User: The target is a PTS EIIB type-3 domain-containing protein from Erysipelotrichales: MKILLVCAGGLSSSIVMKKVRKYGEEIGEDIVIEAVGVADCEEEAQKGYDCVLTAPQVRNRFKELQKMVSIPIEAMAPQDYAIGNAKNIVALAKKISAGKA

The starting binder is an antibody Fv: VH: QVHLVQSGSELKKPGASVKVSCKASGYISTIYHMKWVRQAPGQGLEWMGWINVRNGNTAYAQGFTGRFVFSLDTSVDTAFLEISSLKTEDTGIYYCATRAPISPSGRGYDGDVPNVWGRGTLVTVSS VL: QSVLTQPPSASGTPGQSVNISCSGSSSNIGKYVVYWYQQLPGTAPKLLIYRNNKRPSGVPDRFSGSKSDTSASLAISGLRSEDEADYYCATFGGKSGALLFGGGTKLTVL

Predicted complex (target, then binder):
């Protein structure tokens, strides 16, 4: 599972990513997650990701981002991002990635 | 399915310009990026960049940021590659390529690189 | 000049198996998935393998891919004369994330 997180240049995204990687280790799954800003999303999303998840801070850019990427894309719930709820984040990624097949 | 039809061969002199067309047909509502690839005579494939057919955004690989311009005419579902100030080193075959739609049943192609290619346009630049 | 290194040629006889190697680095094959393209003489490239080992619909299962560390391999079993073509590996890597192609391998079926 390879997840692209789109955020507003956020330092807070490193916490979310750390928790997701740790959760992957705990459940024995290879979960890769990388973060980019909106400006880099279109190019990065073409590099073999399973899905895109957007942080709440870029909510106002979601429709624009949908035009940029051909892989599944969804906004994270604000509470999941705020606390770094890795279980819910990974569940969302799996849900939208299953629909892509 | 998606089909890409490219314009015919071009013979040009150094300093001229050329505009290669790539018309998309079929299930084109699922296309996001048109990719461009160059192949010099007897050489390998070289990535040039892309244009997003939904918003017009472009990106050019290193070495293609000057004389090479991607554009669209969405009224005829056609992407273009224009090369200005042609050099003899520009001689080669120019391909357009795109990612075809993913089957809802999970059959076919669910990848992230081009799987549909035009036949190529030979551009010859000769004194 | 290619960051992805392939042998310039390979050969086999009908019915044999061949492997075509693709050597890269930690910044490309070590980080990103590998793709393989076939180019028959005078034709456009055709995608054979994506995401290391998956085949698009219509590609025979005698074509298979694998990846280990910073290298990848395309295996072709049961060689046929129509397999005579150029084969290119590809992956992402380097700055700007451009798609990198290997230099290509000309396969001859004798």
């Amino acid at each position: 599972m390879k997840i692209l997180l789109v955020c507003a240049g956020g330092l807070s995204s490193s916490i979310v990513m750390k928790k997701v990687r740790k959760y992957g280790e705990e459940i024995g799954e290879d979960i890769v997650i990388e973060a980019v800003g909106v400006a880099d999303c279109e190019e990065e999303a073409q590099k073999g990701y399973d899905c895109v998840l957007t942080a709440p801070q870029v909510r106002n850019r979601f429709k624009e981002l949908q035009k940029m990427v051909s892989i599944p894309i969804e906004a994270m719930a604000p509470q999941d991002y705020a606390i770094g709820n890795a279980k819910n984040i990974v569940a969302l990624a799996k849900k939208i990635s299953a629909g892509k097949a | 399915q998606v089909h890409l039809v490219q314009s015919g061969s071009e013979l040009k002199k150094p300093g001229a310009s050329v505009k290669v067309s790539c018309k998309a047909s079929g299930y084109i509502s699922t296309i996001y990026h048109m990719k461009w690839v160059r192949q010099a005579p007897g050489q390998g494939l070289e990535w040039m960049g892309w244009i997003n057919v939904r918003n017009g955004n472009t990106a050019y690989a290193q070495g293609f940021t000057g004389r090479f311009v991607f554009s669209l005419d969405t009224s005829v579902d056609t992407a273009f590659l224009e090369i200005s100030s042609l050099k003899t080193e520009d001689t080669g075959i120019y391909y357009c390529a795109t990612r075809a739609p993913i089957s809802p049943s999970g059959r076919g192609y669910d990848g992230d690189v081009p799987n549909v290619w035009g036949r190529g346009t030979l551009v010859t630049v000769s004194s | 000049q290619s960051v992805l290194t392939q042998p310039p040629s390979a050969s086999g006889t009908p019915g044999q198996s061949v492997n075509i190697s693709c050597s890269g680095s930690s910044s490309n094959i070590g980080k990103y998935v590998v793709y393989w393209y076939q180019q028959l003489p005078g034709t456009a490239p055709k995608l054979l393998i994506y995401r290391n080992n998956k085949r698009p619909s219509g590609v025979p299962d005698r074509f298979s891919g694998s990846k280990s560390d910073t290298s990848a391999s395309l295996a072709i079993s049961g060689l046929r004369s129509e397999d005579e073509a150029d084969y290119y590996c590809a992956t992402f890597g380097g700055k700007s994330g451009a798609l990198l192609f290997g230099g290509g391998t000309k396969l001859t079926v004798l």

Where does it sit?

Model: It covers target residues Glu42 to Asp50 and Lys67 to Ser70, two stretches where a helix runs into a loop. Binder residues carry HC or LC for the heavy or light chain, unprefixed residues are the target's, and numbering is sequential along each chain. All structures and binding effects here are computed, and experiments would be needed to confirm them.

User: If the mutant with HC Arg54Leu and HC Asp112Lys were made, would it lose grip on the target?

Model: HC Arg54 grazes Lys67, while HC Asp112 rests on Gly48 and hydrogen-bonds to its backbone. Yes, the predicted grip loosens greatly. No reliable pose emerges. Reversing a charge near Lys47 may be unfavorable, but either swap could be responsible.

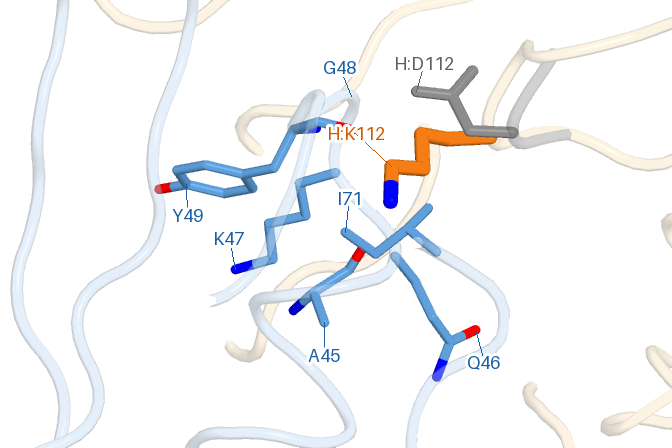
HC Asp112Lys is overlaid on the parent pose near Lys47 and Gly48, with the old side chain gray, the new one orange and target residues blue. Dashes in these pictures mark polar contacts in a single prediction; the discussion ignores those that don't recur across predictions.

User: Assess whether LC Phe92Asp with LC Gly97Val damages binding.

Model: LC Phe92 lies against Gln46 and Lys47, and LC Gly97 brushes Glu43 and Lys47. It does; predicted binding suffers badly. The binder's placement becomes uncertain. A short, charged aspartate probably cannot replace the ring's packing, and valine may crowd the loop.

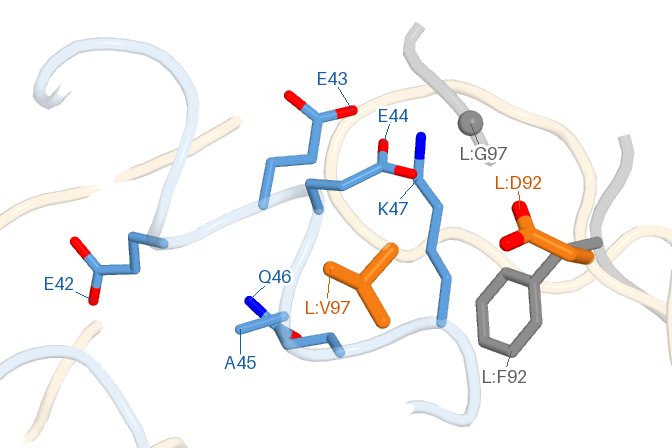
LC Phe92Asp and LC Gly97Val are overlaid on the parent pose beside Glu43, Gln46 and Lys47.

User: What is your best estimate of whether HC His33Tyr with LC Phe92Met strengthens, weakens or preserves binding?

Model: HC His33 touches and hydrogen-bonds to Glu42 and Gln46, while LC Phe92 covers Gln46 and Lys47. The pair weakens it sharply, by this estimate. There is no dependable pose to inspect, but tyrosine may be too long for histidine's bonds, and methionine lacks a flat aromatic face.

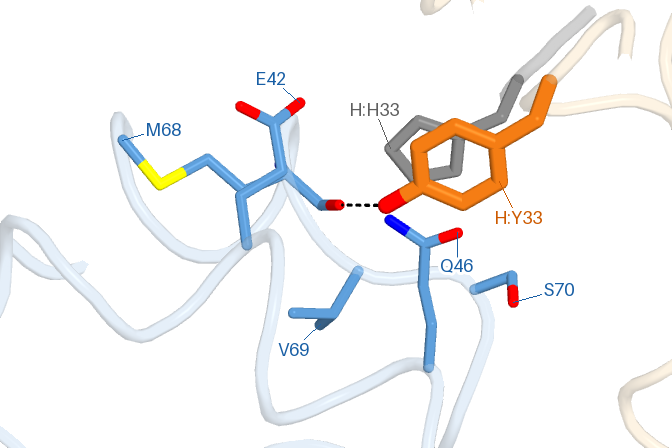
HC His33Tyr is shown with Glu42, Gln46 and Met68.

User: Is the mutant with HC Ile102Pro and HC Pro104Ser going to bind worse?

Model: HC Ile102 only skims Lys100 and Ala101, and HC Pro104 has no lasting contact. No, it is predicted to bind about equally. Neither new residue engages the target, so these side chains probably contribute little. The starting design remains the parent sequence, on which new swaps are made.

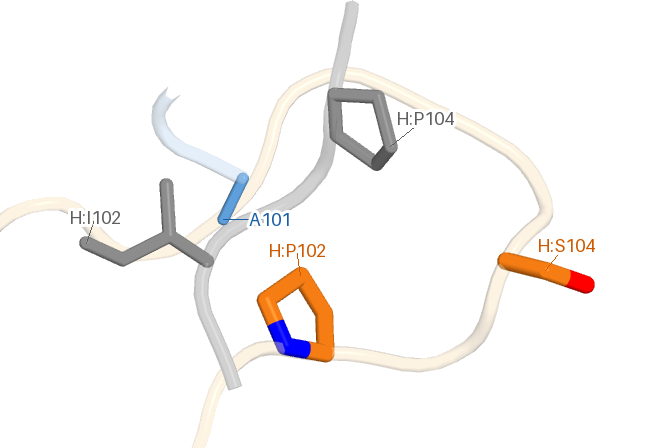
HC Ile102Pro and HC Pro104Ser appear with Ala101, the parent overlaid on the mutant's pose.

User: Help me understand how LC Arg51Leu with LC Gly97Glu affects recognition of the target.

Model: LC Arg51 forms a salt bridge with Asp50, though it also sits near the like-charged Lys100. LC Gly97 lightly touches Glu43 and Lys47. Predicted recognition suffers severely, leaving no trustworthy pose. Leucine cannot keep the salt bridge, and the added glutamate may repel Glu43.

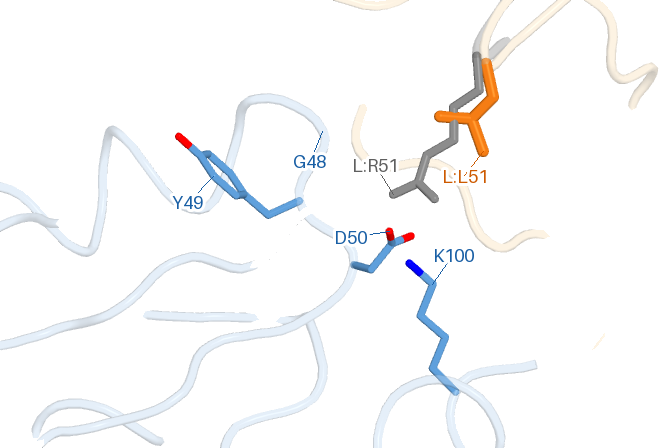
LC Arg51Leu is overlaid on the parent pose near Asp50 and Lys100.

User: Would a mutant with LC Asn52Asp and LC Ser96Ala lose grip?

Model: LC Asn52 has no stable target contact, and LC Ser96 just reaches Glu43 and Lys47. Yes, its grip is expected to loosen. The pose is uncertain, and such faint original contacts do not explain the loss.

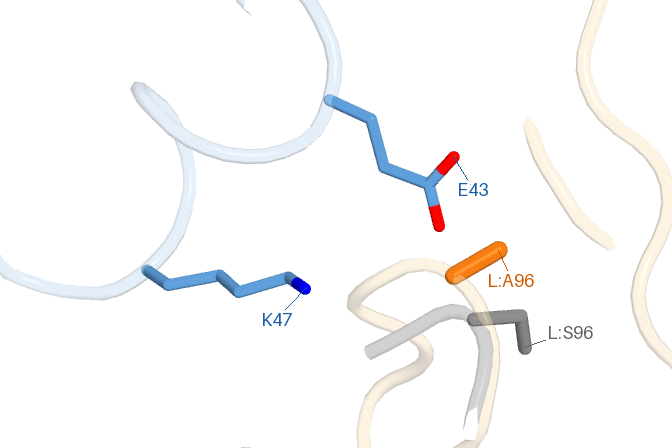
LC Ser96Ala is overlaid on the parent pose beside Glu43 and Lys47.

User: Assess whether HC Tyr109Gly damages binding.

Model: HC Tyr109, in the third heavy-chain binding loop, has no consistent hold on the target. It doesn't; predicted binding improves greatly. The glycine's backbone hydrogen-bonds to Asp50. HC Asp112 trades its bond to Gly48 for packing and a backbone-to-backbone bond with Gln46, which in turn loses its bond to HC Lys35 and its packing with HC Trp50. Glycine's small size and flexibility probably let the loop settle against the target. This mutant becomes the parent sequence.

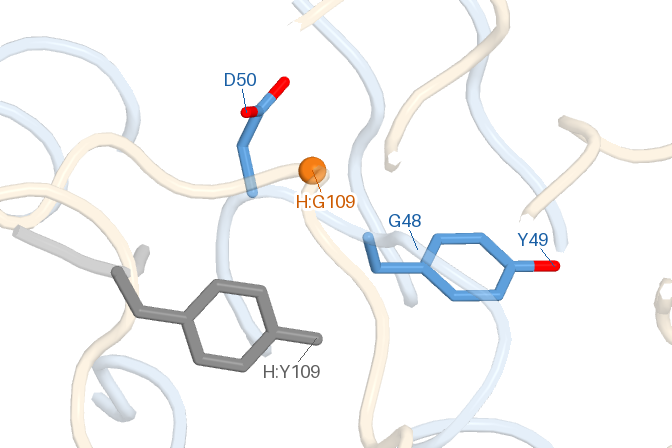
HC Tyr109Gly appears with Gly48, Tyr49 and Asp50, the parent overlaid on the mutant's pose.

User: By your best estimate, does HC Asn57Ser with LC Ser96Gly strengthen, weaken or preserve binding?

Model: HC Asn57 hydrogen-bonds to Glu42, and LC Ser96 grazes Glu43. The pair weakens it greatly, by this estimate. Neither replacement holds a contact, the binder shifts, and Lys67 loses its packing with HC Tyr32 and its backbone bond to HC Asn52. Serine may be too short to reach Glu42, although the new glycine could also loosen its own loop.

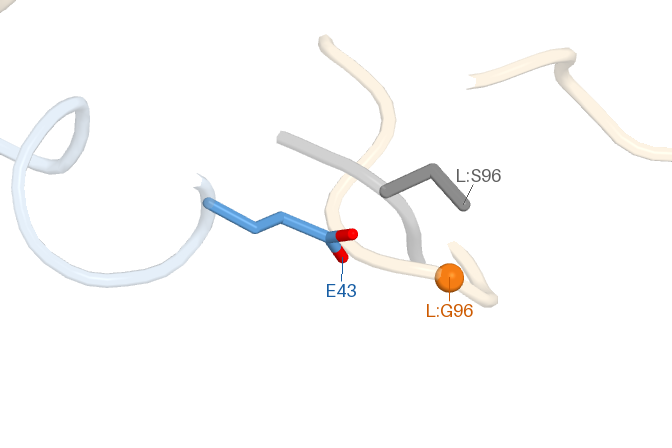
LC Ser96Gly appears with Glu43, the parent overlaid on the mutant's pose.

User: Is the LC Tyr32Phe mutant going to bind worse?

Model: LC Tyr32 leans on Lys47. No, about equally, as modelled. Phenylalanine makes the same contact, suggesting that the ring is enough. The parent sequence keeps tyrosine.

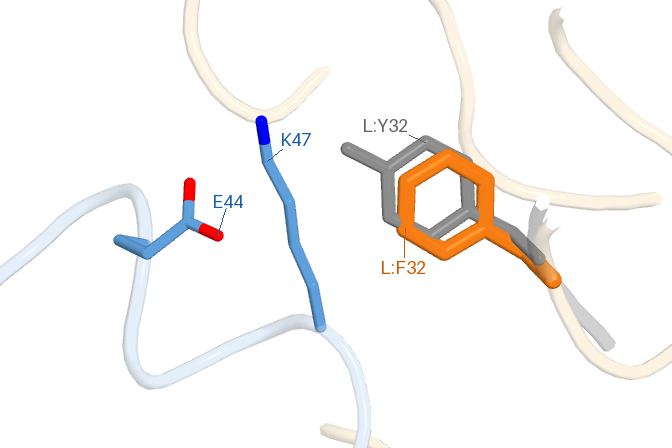
LC Tyr32Phe is shown with Glu44 and Lys47.

User: I wonder what LC Gly94His with LC Gly97Ser does to recognition.

Model: Both glycines brush Lys47, and LC Gly97 also skims Glu43 and Gln46. Predicted recognition improves. LC Ser97 nestles against Glu43, while LC His94 finds no steady partner. The backbones of LC Gly93 and LC Ser96 now hydrogen-bond to Lys47, and LC Tyr32 bonds to Glu44. The pair may shape the loop to fit around Lys47, and both swaps join the parent sequence.

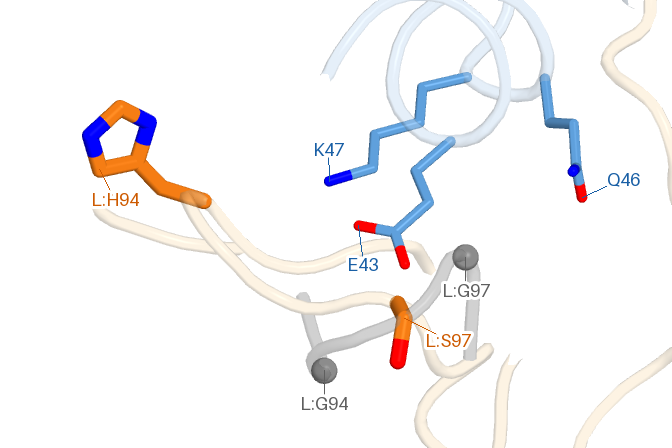
LC Gly94His and LC Gly97Ser are shown with Glu43, Gln46 and Lys47.

User: If LC Lys31Gln and LC Tyr32Leu were made together, would the binder lose grip?

Model: LC Lys31 has glancing contact with Lys2 and Glu34, while LC Tyr32 bonds to Glu44 and rests on Lys47. Yes, the computed grip loosens drastically, and no convincing pose remains. Leucine may support the target lysine less well than a ring does, though removing a positive charge near Glu34 could also matter.

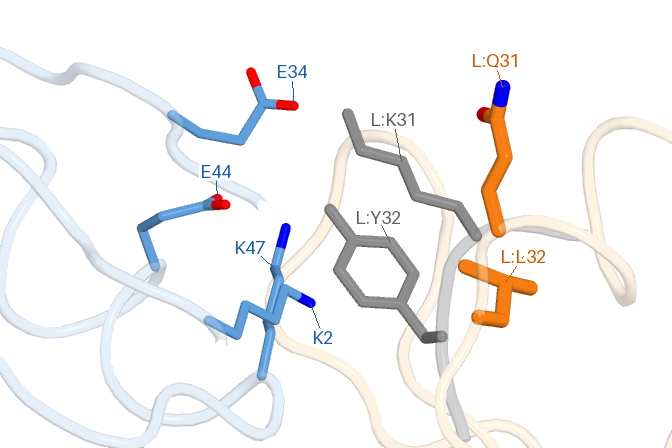
LC Lys31Gln and LC Tyr32Leu are shown with Lys2, Glu34, Glu44 and Lys47.

User: Assess whether HC Tyr32Leu with HC Gly111His damages binding.

Model: HC Tyr32 lies across Lys67, Val69 and Ser70, and HC Gly111 grazes Gln46 and Gly48. It does; modelled binding suffers heavily. Leucine touches Met68, Val69 and Ser70 but misses Lys67, and histidine makes no lasting contact. Backbone bonds from HC Gly109 to Tyr49 and from HC Asp112 to Gln46 disappear. New bonds from HC Lys35 to Gln46 and from the LC Ser97 backbone to Glu43 apparently cannot compensate. The missing ring, a disturbed loop or both could be the cause.

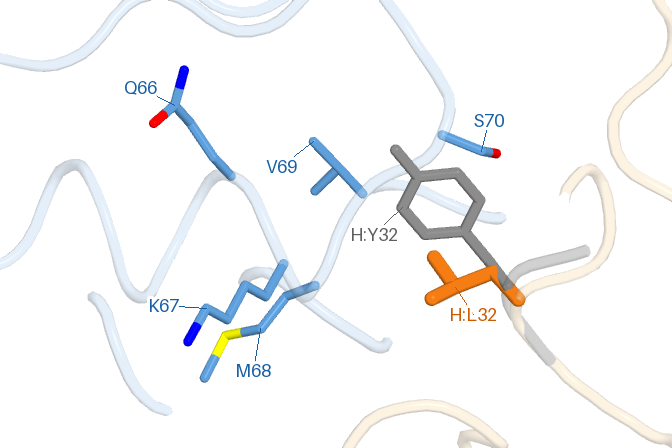
HC Tyr32Leu is shown with the target stretch from Gln66 to Ser70.

User: Would you estimate that LC Tyr32Phe strengthens, weakens or preserves binding in the current parent sequence?

Model: Here the tyrosine bonds to Glu44 as well as touching Lys47. The swap preserves binding, by this estimate. Phenylalanine keeps only the Lys47 contact, so the hydrogen bond seems to add little, perhaps because water can satisfy Glu44 instead. The swap is not carried forward.

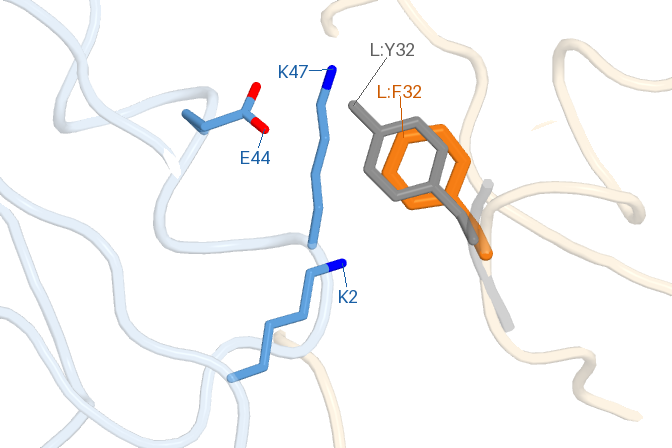
LC Tyr32Phe is shown with Lys2, Glu44 and Lys47.

User: Is the mutant with HC Tyr32Phe and HC Arg54Lys going to bind worse?

Model: HC Tyr32 covers Lys67, Val69 and Ser70, while HC Arg54 hardly reaches Lys67. No, it is predicted to bind better. Phenylalanine keeps the ring's contacts and adds Met68, and HC Lys54 settles against Lys67. Since both lysines are positive, closer nonpolar packing is a likelier explanation than charge, though neither swap can be credited alone. Both enter the parent sequence.

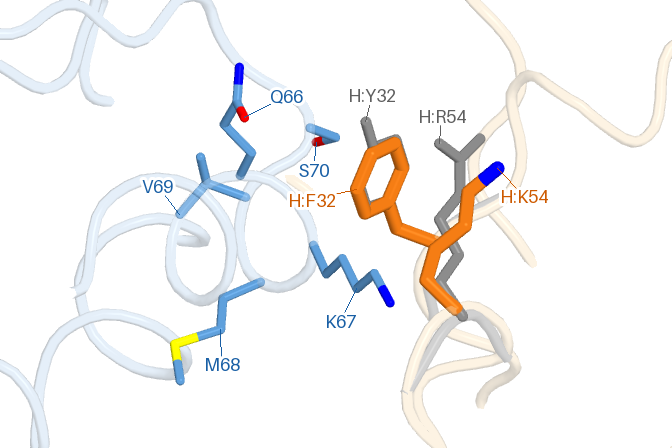
HC Tyr32Phe and HC Arg54Lys are shown with Lys67, Met68, Val69 and Ser70.

User: Help me understand how LC Tyr32Phe affects recognition alongside those swaps.

Model: LC Tyr32 still bonds to Glu44 and lies against Lys47. Predicted recognition looks essentially the same. Phenylalanine retains the Lys47 packing, again suggesting that the hydroxyl is dispensable. The parent sequence is unchanged.

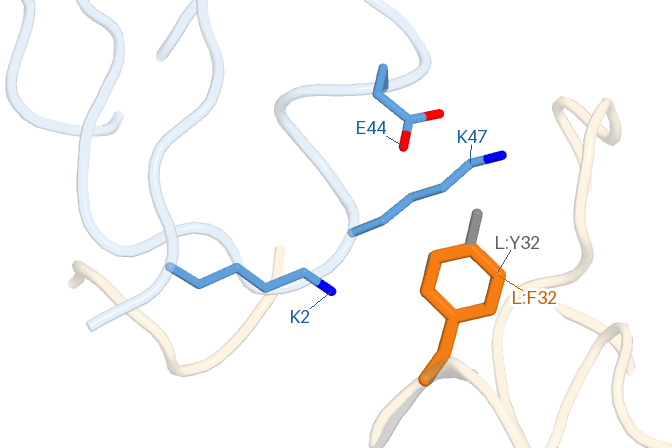
LC Tyr32Phe appears beside Lys2, Glu44 and Lys47.

User: Would a mutant combining HC Phe32Tyr with LC Tyr32Phe lose grip?

Model: HC Phe32 spans Lys67 through Ser70, and LC Tyr32 meets Glu44 and Lys47. No, the predicted grip stays about the same. The Met68 contact and Glu44 bond go, but both rings keep their other packing. Either aromatic residue seems acceptable at both positions, which cautions against crediting the earlier gain to HC Phe32 alone. Neither swap is kept.

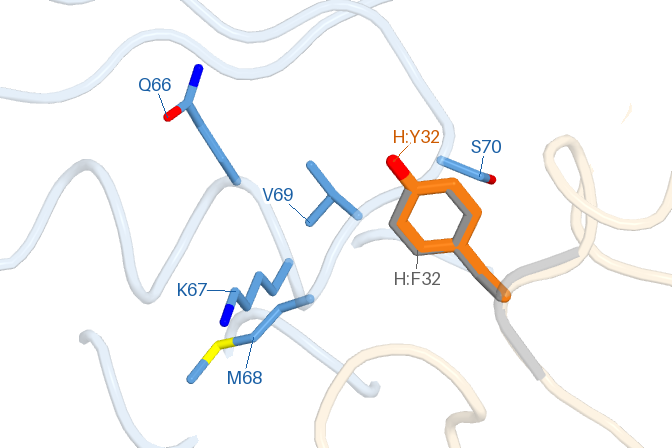
HC Phe32Tyr is shown with the target stretch from Gln66 to Ser70.

User: Which design comes out best overall?

Model: It carries HC Tyr32Phe, HC Arg54Lys, HC Tyr109Gly, LC Gly94His and LC Gly97Ser. It is predicted to bind far better than the start, with a confidently modelled interface.

Its sequence is: VH: QVHLVQSGSELKKPGASVKVSCKASGYISTIFHMKWVRQAPGQGLEWMGWINVKNGNTAYAQGFTGRFVFSLDTSVDTAFLEISSLKTEDTGIYYCATRAPISPSGRGGDGDVPNVWGRGTLVTVSS VL: QSVLTQPPSASGTPGQSVNISCSGSSSNIGKYVVYWYQQLPGTAPKLLIYRNNKRPSGVPDRFSGSKSDTSASLAISGLRSEDEADYYCATFGHKSSALLFGGGTKLTVL

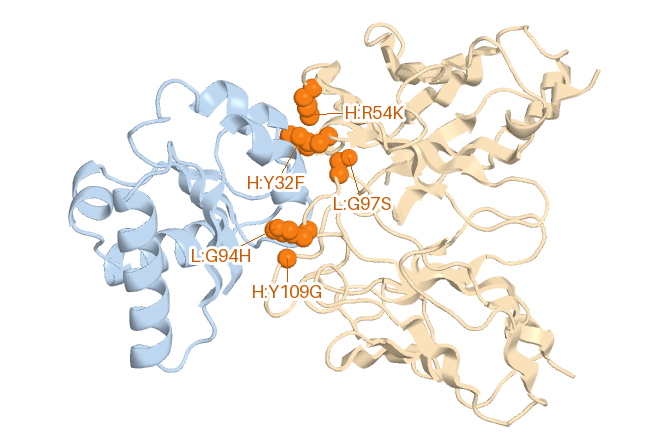
The whole final complex is shown with the target pale blue, the binder pale orange and side chains that differ from the start as orange spheres.

User: What does this target want from a binder?

Model: The predictions favor aromatic rings against the target's lysines: HC Phe32 along Lys67 to Ser70, and LC Tyr32 and LC Phe92 around Lys47. Tyrosine or phenylalanine serves at position 32 of either chain. They also favor keeping the hydrogen-bond donors HC His33, HC Asn52 and HC Asn57 around Glu42, with HC Trp50 packed beside it and HC Lys54 against Lys67.

Backbone fit appears to matter too. Glycine at HC 109 gives the clearest predicted gain, with HC Asp112 bonding backbone to backbone with Gln46. LC His94 and LC Ser97 are favored as a pair, with the small serine against Glu43 and their loop's backbone holding Lys47.

The predictions argue against replacing those rings with nonaromatic side chains, enlarging HC His33, shortening HC Asn57, reversing the charge of HC Asp112, removing LC Arg51, trimming LC Ser96, or putting bulky residues at HC 111 or LC 97. Each of these warnings comes from paired swaps, so the cost of any one alone remains uncertain.